The target is a DUF1273 domain-containing protein from Bacillota.

Target sequence: MGGKSCFFIGHREASEEIYPALHAAVEQHIVEYGVTEFVVGHYGGFDRLAASAVKEAKRFYPEVKLTLLLPYHPAERPIPTPDGFDSTFYPPGLESVPRKLAIVRANRYVVDHVDYLIAYAWHPASNARALVEYARSQKQKVPIFITMLKSSNQERDFL

Starting minibinder sequence: MSERALLYFLGVLKSDIDGFVAKLKAEGLSEREIRRRVARKFRKKVKEPIAAALFYKYVREIR

All structures and binding outcomes described here are computational predictions, and none comes from an experiment.

For predicted binding, is a design that mutates the binder's Lys41 to Arg and Pro49 to Ala an upgrade or a downgrade from the starting sequence?

Prediction: A downgrade. Binder Pro49, in helix 3, rests against target Pro20 and Ala21, while Lys41 in the binder's helix 2 makes no lasting contact. The variant cannot be placed reliably on the target. Losing the rigid proline ring may be responsible, but the two mutations are not separated. The starting sequence remains the template, the best design so far on which each new one is built.

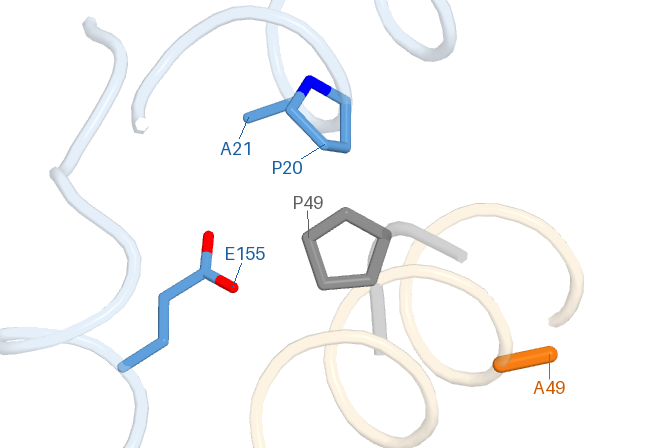
Binder Pro49 to Ala is overlaid on the template's pose near target Pro20 and Ala21, with the old side chain gray, the new one orange and target residues blue. Here and below, any dashes link polar atoms that lie close in one sampled model; the discussion ignores those that don't recur across predictions.

What does Ala53 to Lys do to the binder's modelled binding?

Prediction: It impairs binding, so the template stands. Ala53, in the binder's helix 3, has no consistent partner on the target, and with lysine the binding mode becomes uncertain. A long, charged side chain may fit poorly here, though no contact demonstrates this.

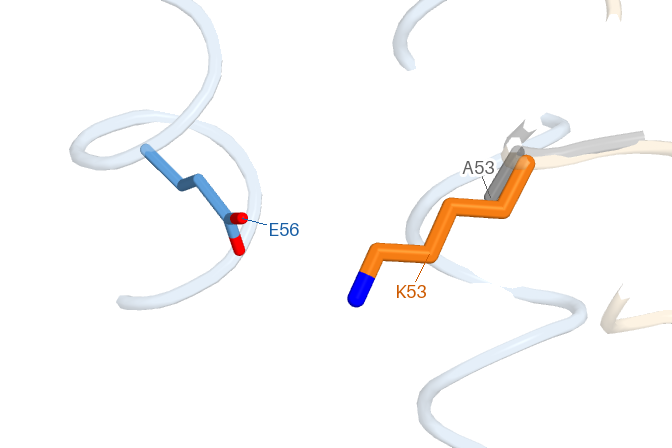
Binder Ala53 to Lys is overlaid on the template's pose, with target Glu56.

How should a binder with Tyr56 to Phe rank against the template in predicted binding?

Prediction: Far above it, and this design becomes the template. Either ring at this helix 3 position lies against target Glu27, Gln28 and Val31. With phenylalanine, helix 2 gains contacts too: binder Ala39 meets target Glu32, and binder Arg43 meets target Gln28. The mutation removes only a hydroxyl, which suggests that this patch suits a nonpolar ring and offers little compensation for burying a polar group.

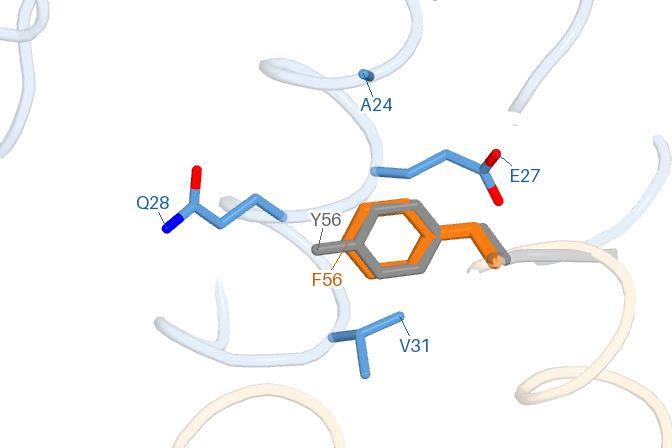
Binder Tyr56 to Phe is shown with target Ala24, Glu27, Gln28 and Val31.

Were the binder to carry Arg60 to Trp, how would it fare relative to the template?

Prediction: Likely far worse. Binder Arg60, in helix 3, forms a salt bridge with target Glu27 and leans on target Phe60 and Tyr61. The tryptophan variant finds no dependable placement. Its large ring cannot replace the charge pairing, which plausibly explains the loss, and arginine stays.

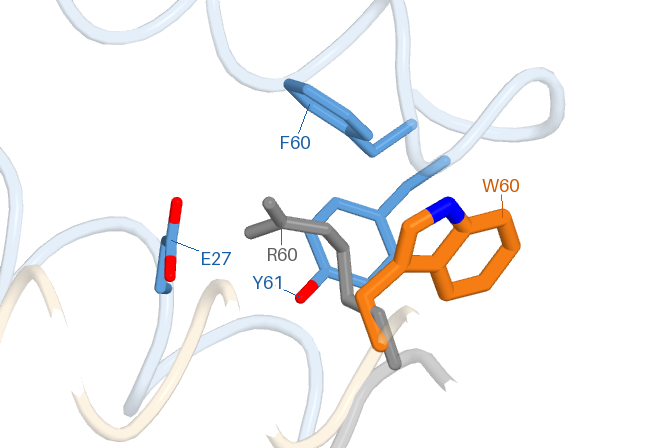
Binder Arg60 to Trp is shown with target Glu27, Phe60 and Tyr61.

Do Arg43 to Ser, Ile50 to Leu and Arg60 to Phe together push the binder's expected affinity up or down?

Prediction: Down, by a long way, and none is kept. In the template, binder Arg43 touches target Gln28, binder Ile50 touches target Pro20, and binder Arg60 pairs with target Glu27. The variant has no well-defined bound position. Removing the salt bridge is again a likely cause, although the other mutations may contribute.

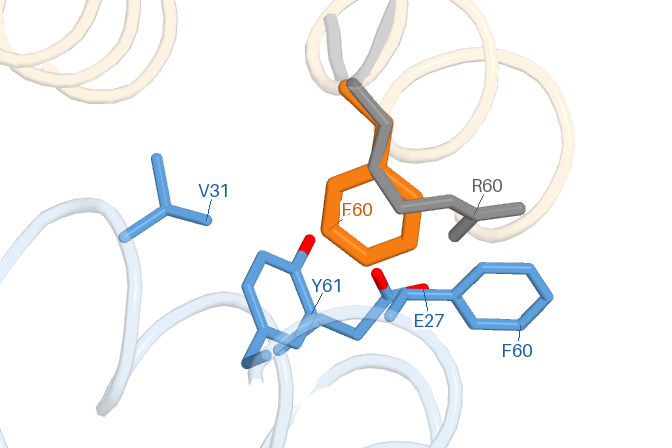
Binder Arg60 to Phe is overlaid on the template's pose near target Glu27, Val31, Phe60 and Tyr61.

Is a binder with Arg35 to Lys and Pro49 to Tyr an upgrade or a downgrade in computed binding?

Prediction: A large downgrade, leaving the template unchanged. Binder Arg35, in helix 2, only grazes target Val31, whereas binder Pro49 sits against target Pro20 and Ala21. No trustworthy complex emerges for the variant. Both designs that replace Pro49 lose ground, hinting that its compact ring suits the spot, but each carries a second mutation.

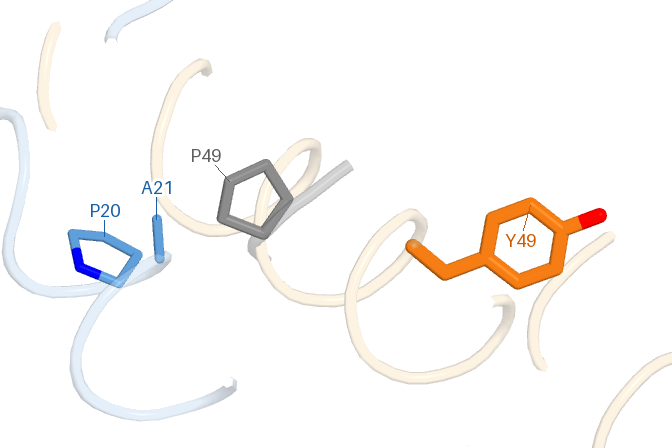
Binder Pro49 to Tyr is overlaid on the template's pose beside target Pro20 and Ala21.

What do Phe56 to Tyr and Arg60 to Glu do to the binder's predicted binding?

Prediction: They impair it severely and are discarded. The first restores the hydroxyl beside target Glu27, Gln28 and Val31. The second puts a negative charge where arginine pairs with target Glu27. Repulsion is a reasonable inference, though the variant's placement is too uncertain to show it.

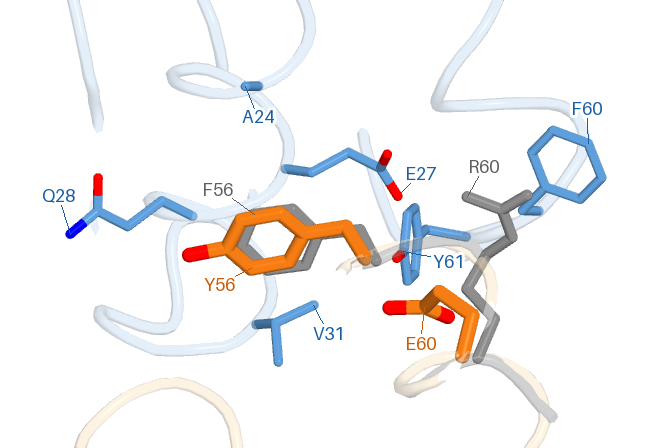
Binder Phe56 to Tyr and Arg60 to Glu are overlaid on the template's pose near target Glu27, Gln28, Val31, Phe60 and Tyr61.

Where should a binder with Arg36 to Lys, Arg40 to Lys and Phe56 to Asp rank against the template?

Prediction: Far below it. Both arginines, in the binder's helix 2, lie against target Glu32, and lysine at least preserves their charge. Aspartate instead replaces the binder's nonpolar ring with a small acid near target Glu27. That makes it the main suspect, but with three mutations and no reliable complex, the blame cannot be assigned. The template stands.

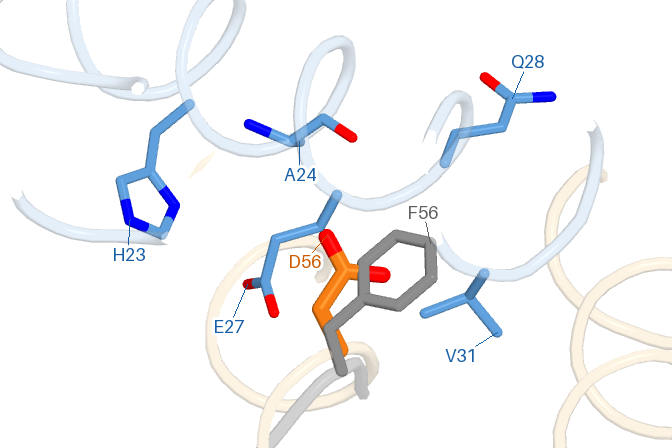
Binder Phe56 to Asp is overlaid on the template's pose near target His23, Ala24, Glu27, Gln28 and Val31.

If the binder carried Glu48 to Asp and Phe56 to Tyr, how would it compare with the template?

Prediction: Likely far worse, so neither is adopted. Binder Glu48 is a loop residue without a persistent target contact, while binder Phe56 covers target Glu27, Gln28 and Val31. The variant's position is unresolved. Since removing the hydroxyl alone gives a large predicted gain, restoring it could account for this drop.

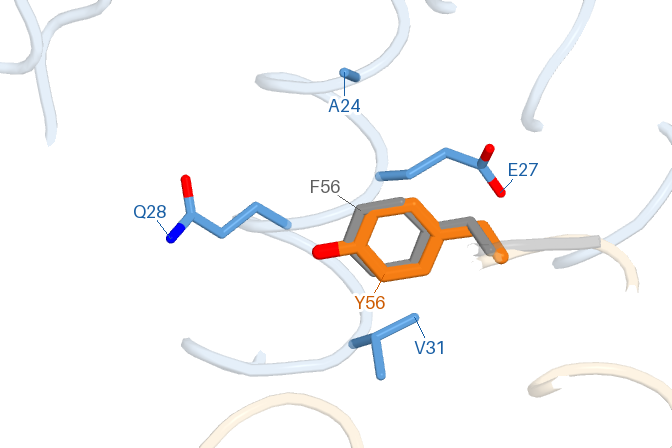
Binder Phe56 to Tyr is shown with target Ala24, Glu27, Gln28 and Val31.

Does the binder's modelled affinity go up or down with Ala5 to Glu, Tyr8 to Glu and Phe56 to Tyr?

Prediction: Sharply down, and the template is retained. Binder positions 5 and 8, in helix 1, make no stable target contact before or after. The tyrosine still meets target Glu27, Gln28 and Val31, but binder Ala39 loses target Glu32 and binder Arg43 loses target Gln28. These are the contacts that arrive with phenylalanine, suggesting that the hydroxyl affects how helix 2 settles.

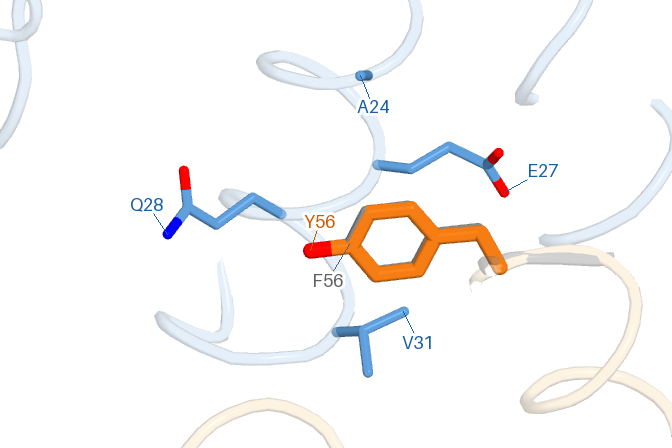
Binder Phe56 to Tyr appears beside target Ala24, Glu27, Gln28 and Val31.

For predicted binding, is the binder's Ile50 to Val an upgrade or a downgrade?

Prediction: Neither; it is a sideways move, and the template keeps isoleucine. Binder Ile50, in helix 3, touches target Pro20, while valine, one carbon smaller, makes no regular contact. That contact apparently contributes little in this design.

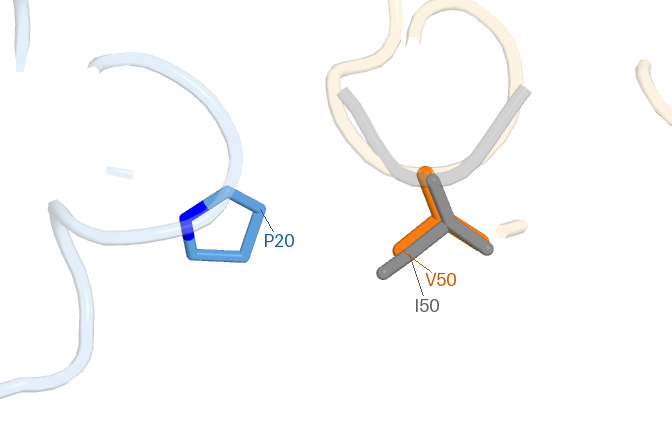
Binder Ile50 to Val is shown with target Pro20.

What happens to computed binding when the binder takes Lys47 to Glu, Phe56 to Tyr and Tyr58 to Phe?

Prediction: It is greatly impaired, and the design is dropped. Binder positions 47, in a loop, and 58, in helix 3, engage the target in neither version. Binder Tyr56 keeps the ring's contacts and adds target Ala24, yet binder Ala39 and Arg43 again lose target Glu32 and Gln28. The recurring pattern points to the hydroxyl, without clearing the other mutations.

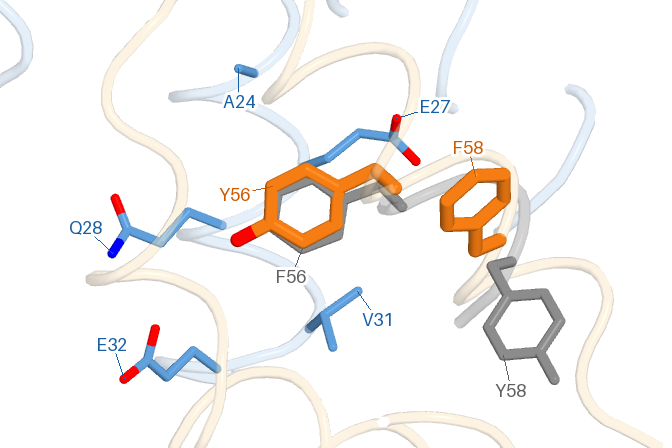
Binder Phe56 to Tyr and Tyr58 to Phe are shown with target Ala24, Glu27, Gln28, Val31 and Glu32.

How should a binder with Arg43 to Asn rank against the template?

Prediction: Far below it, so arginine stays. Binder Arg43 lies against target Gln28, whereas asparagine merely brushes target Gln28 and Glu32. The shorter, neutral side chain probably lacks the reach to span the gap from helix 2, and it also gives up a positive charge near an acidic surface.

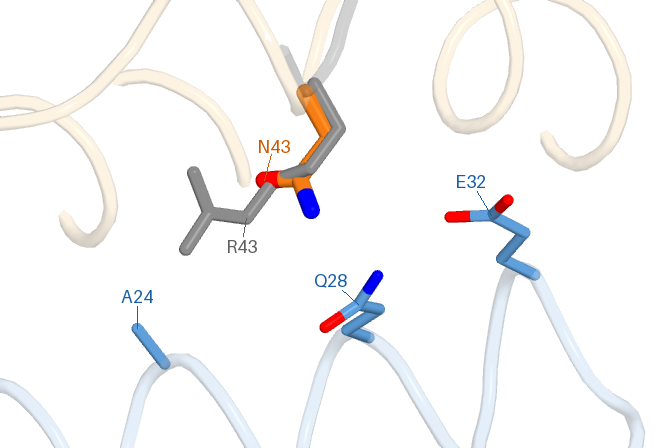
Binder Arg43 to Asn is shown with target Ala24, Gln28 and Glu32.

Were the binder to carry Lys57 to Phe, how would it fare against the target?

Prediction: Likely better than the template, which it replaces. Lys57, in the binder's helix 3, has no settled contact, but phenylalanine rests on target His23 and the binder shifts. Binder Phe56 gains target Ala24 and leaves target Val31, binder Ala39 leaves target Glu32, and binder Arg60 adds a salt bridge to target Glu56. The benefit may come from both the ring contact and the new charge pairing.

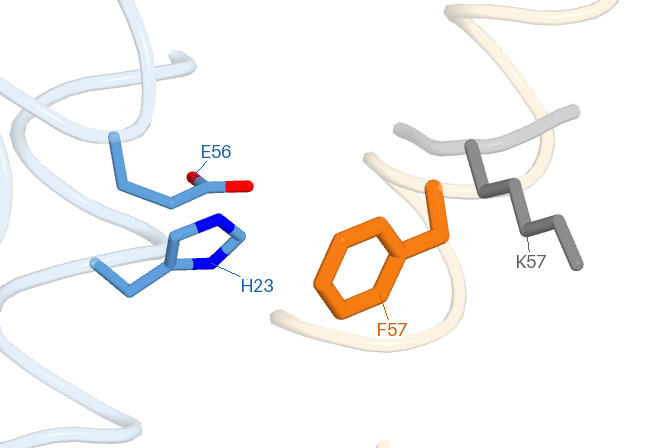
Binder Lys57 to Phe is shown with target His23 and Glu56.

Do Arg40 to Ala, Ile50 to Val and Ala53 to Tyr move the binder's predicted affinity up or down?

Prediction: Up, and all three enter the template. Binder Ala53 only skims target Pro20, His23 and Ala24, whereas tyrosine settles against Pro20 and His23. Binder positions 40 and 50 keep their respective contacts with target Glu32 and Pro20, while binder Pro49 loses target Pro20. Better filling of the space by tyrosine is a plausible explanation, but no design tests it alone.

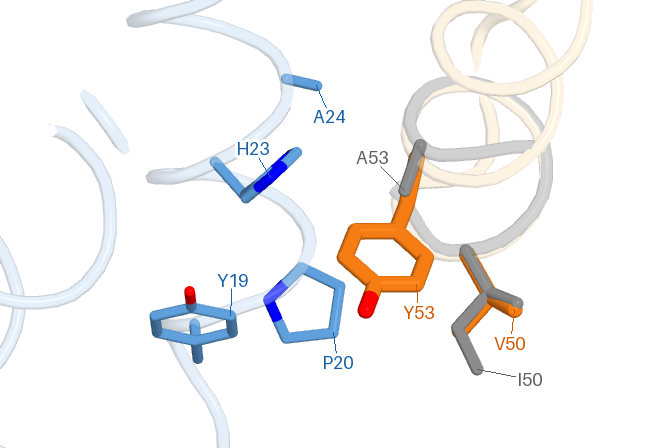
Binder Ala53 to Tyr and Ile50 to Val are shown with target Tyr19, Pro20, His23 and Ala24.

Is the binder's Ala5 to Glu, on its own, an upgrade or a downgrade in modelled binding?

Prediction: A downgrade, so alanine stays. Neither residue at this helix 1 position holds a target contact. Elsewhere, binder Pro49 regains target Pro20, binder Val59 meets target Val31, and binder Arg60 forms a hydrogen bond to target His23. These added contacts do not explain the decline.

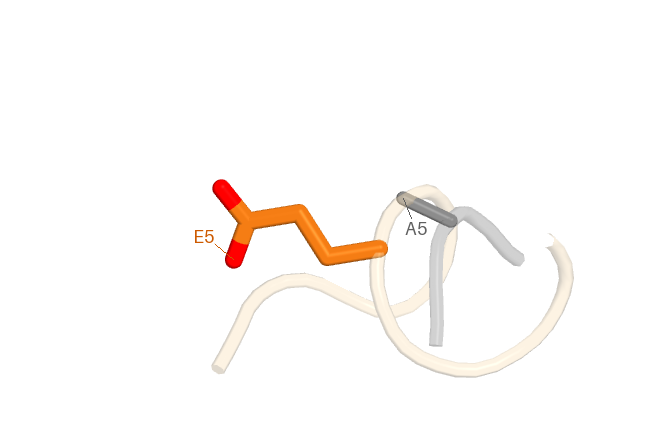
Binder Ala5 to Glu is shown, with no target residue near enough to draw.

What effect do Val21 to Ala and Tyr58 to Leu have on the binder's expected binding?

Prediction: They enhance it, and both join the template. Binder positions 21, in helix 1, and 58, in helix 3, have no sustained target contact before or after, so the interface offers no explanation. An effect on how the binder's own helices fit together is possible.

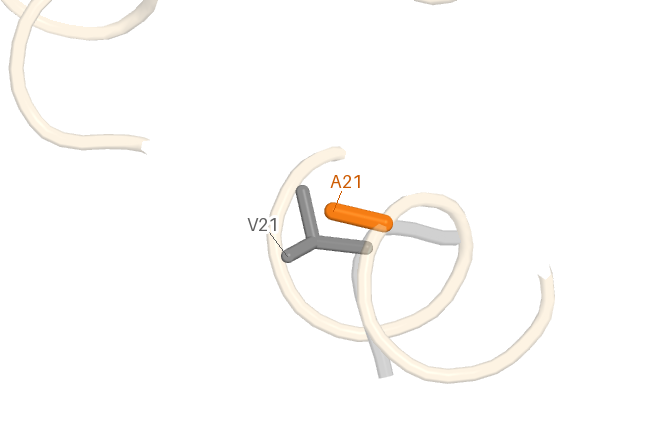
Binder Val21 to Ala is shown, with no target residue close enough to include.

How should a binder with Phe57 to Gly rank against the template in predicted binding?

Prediction: Below it, and phenylalanine is retained. Glycine gives up the ring's contact with target His23. Binder Arg60 gains target Tyr61 but loses its salt bridge to target Glu56, and binder Arg35 parts from target Phe60. This supports the idea that the ring helps position the binder, although glycine may also destabilize helix 3.

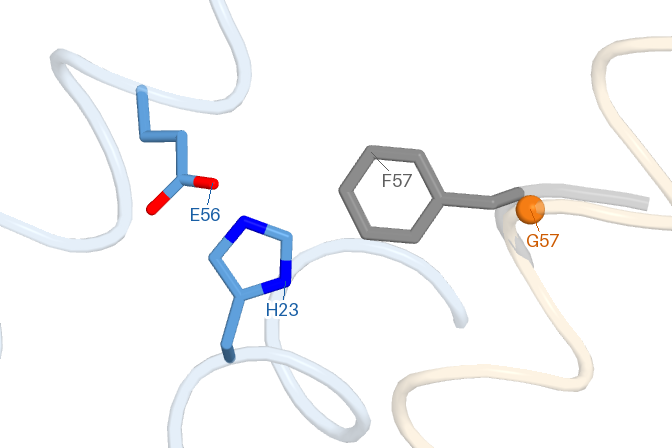
Binder Phe57 to Gly is shown with target His23 and Glu56.

With Arg36 to Phe, Val50 to Leu and Arg60 to Tyr, how would the binder fare relative to the template?

Prediction: Likely far worse, and none is carried forward. In the template, binder Arg36 meets target Glu32, binder Val50 meets target Pro20, and binder Arg60 bridges target Glu27 and Glu56 while resting on target Phe60. The variant yields no convincing bound arrangement. Losing those salt bridges is a likely cause, consistent with every other replacement of binder Arg60, though the accompanying mutations may add to it.

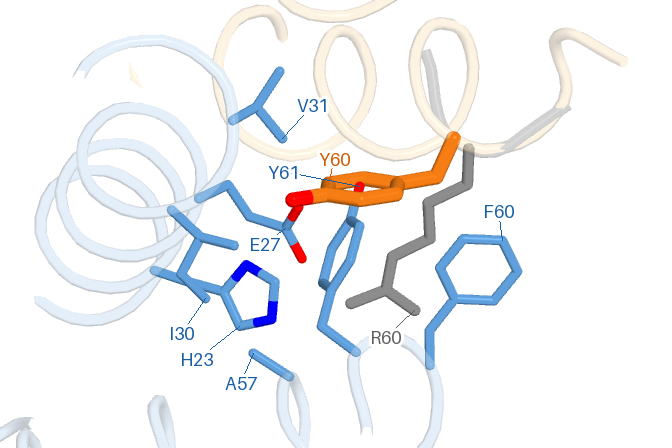
Binder Arg60 to Tyr is overlaid on the template's pose near target His23, Glu27, Val31, Phe60 and Tyr61.

The best design overall carries Val21 to Ala, Arg40 to Ala, Ile50 to Val, Ala53 to Tyr, Tyr56 to Phe, Lys57 to Phe and Tyr58 to Leu. It is predicted to bind far better than the starting sequence, with a confidently modelled interface.

Final sequence: MSERALLYFLGVLKSDIDGFAAKLKAEGLSEREIRRRVAAKFRKKVKEPVAAYLFFFLVREIR

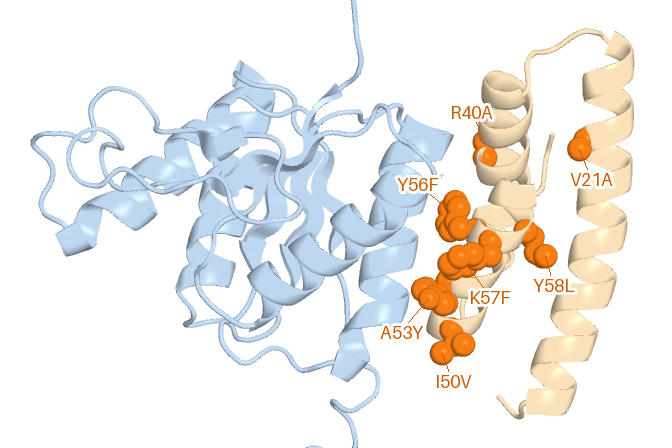
The whole final complex is shown with the target pale blue, the binder pale orange and the side chains that differ from the start as orange spheres.

Against this target, the predictions favor a binder whose helix 3 presents aromatic rings followed by a positive charge. The clearest preferences are binder Phe56 against target Ala24, Glu27 and Gln28, binder Phe57 against target His23, and binder Arg60 paired with target Glu27 and Glu56. Binder Tyr53, over target Pro20 and His23, and binder Pro49, on target Ala21, also appear suitable, though the evidence comes from combined mutations. Binder position 50 accepts isoleucine or valine.

On helix 2, the predictions favor a long Arg43 reaching target Gln28. Binder Arg35 and Arg36 touch target Phe60 and Glu32 respectively but are never tested alone, and binder position 40 tolerates alanine.

The binder changes to avoid, by these predictions, are tyrosine or aspartate at 56, an aromatic or acidic residue at 60, a short polar residue at 43, lysine at 53 and glycine at 57. Glutamate at binder position 5 is also disfavored, a reminder that residues outside the interface can still change the computed outcome.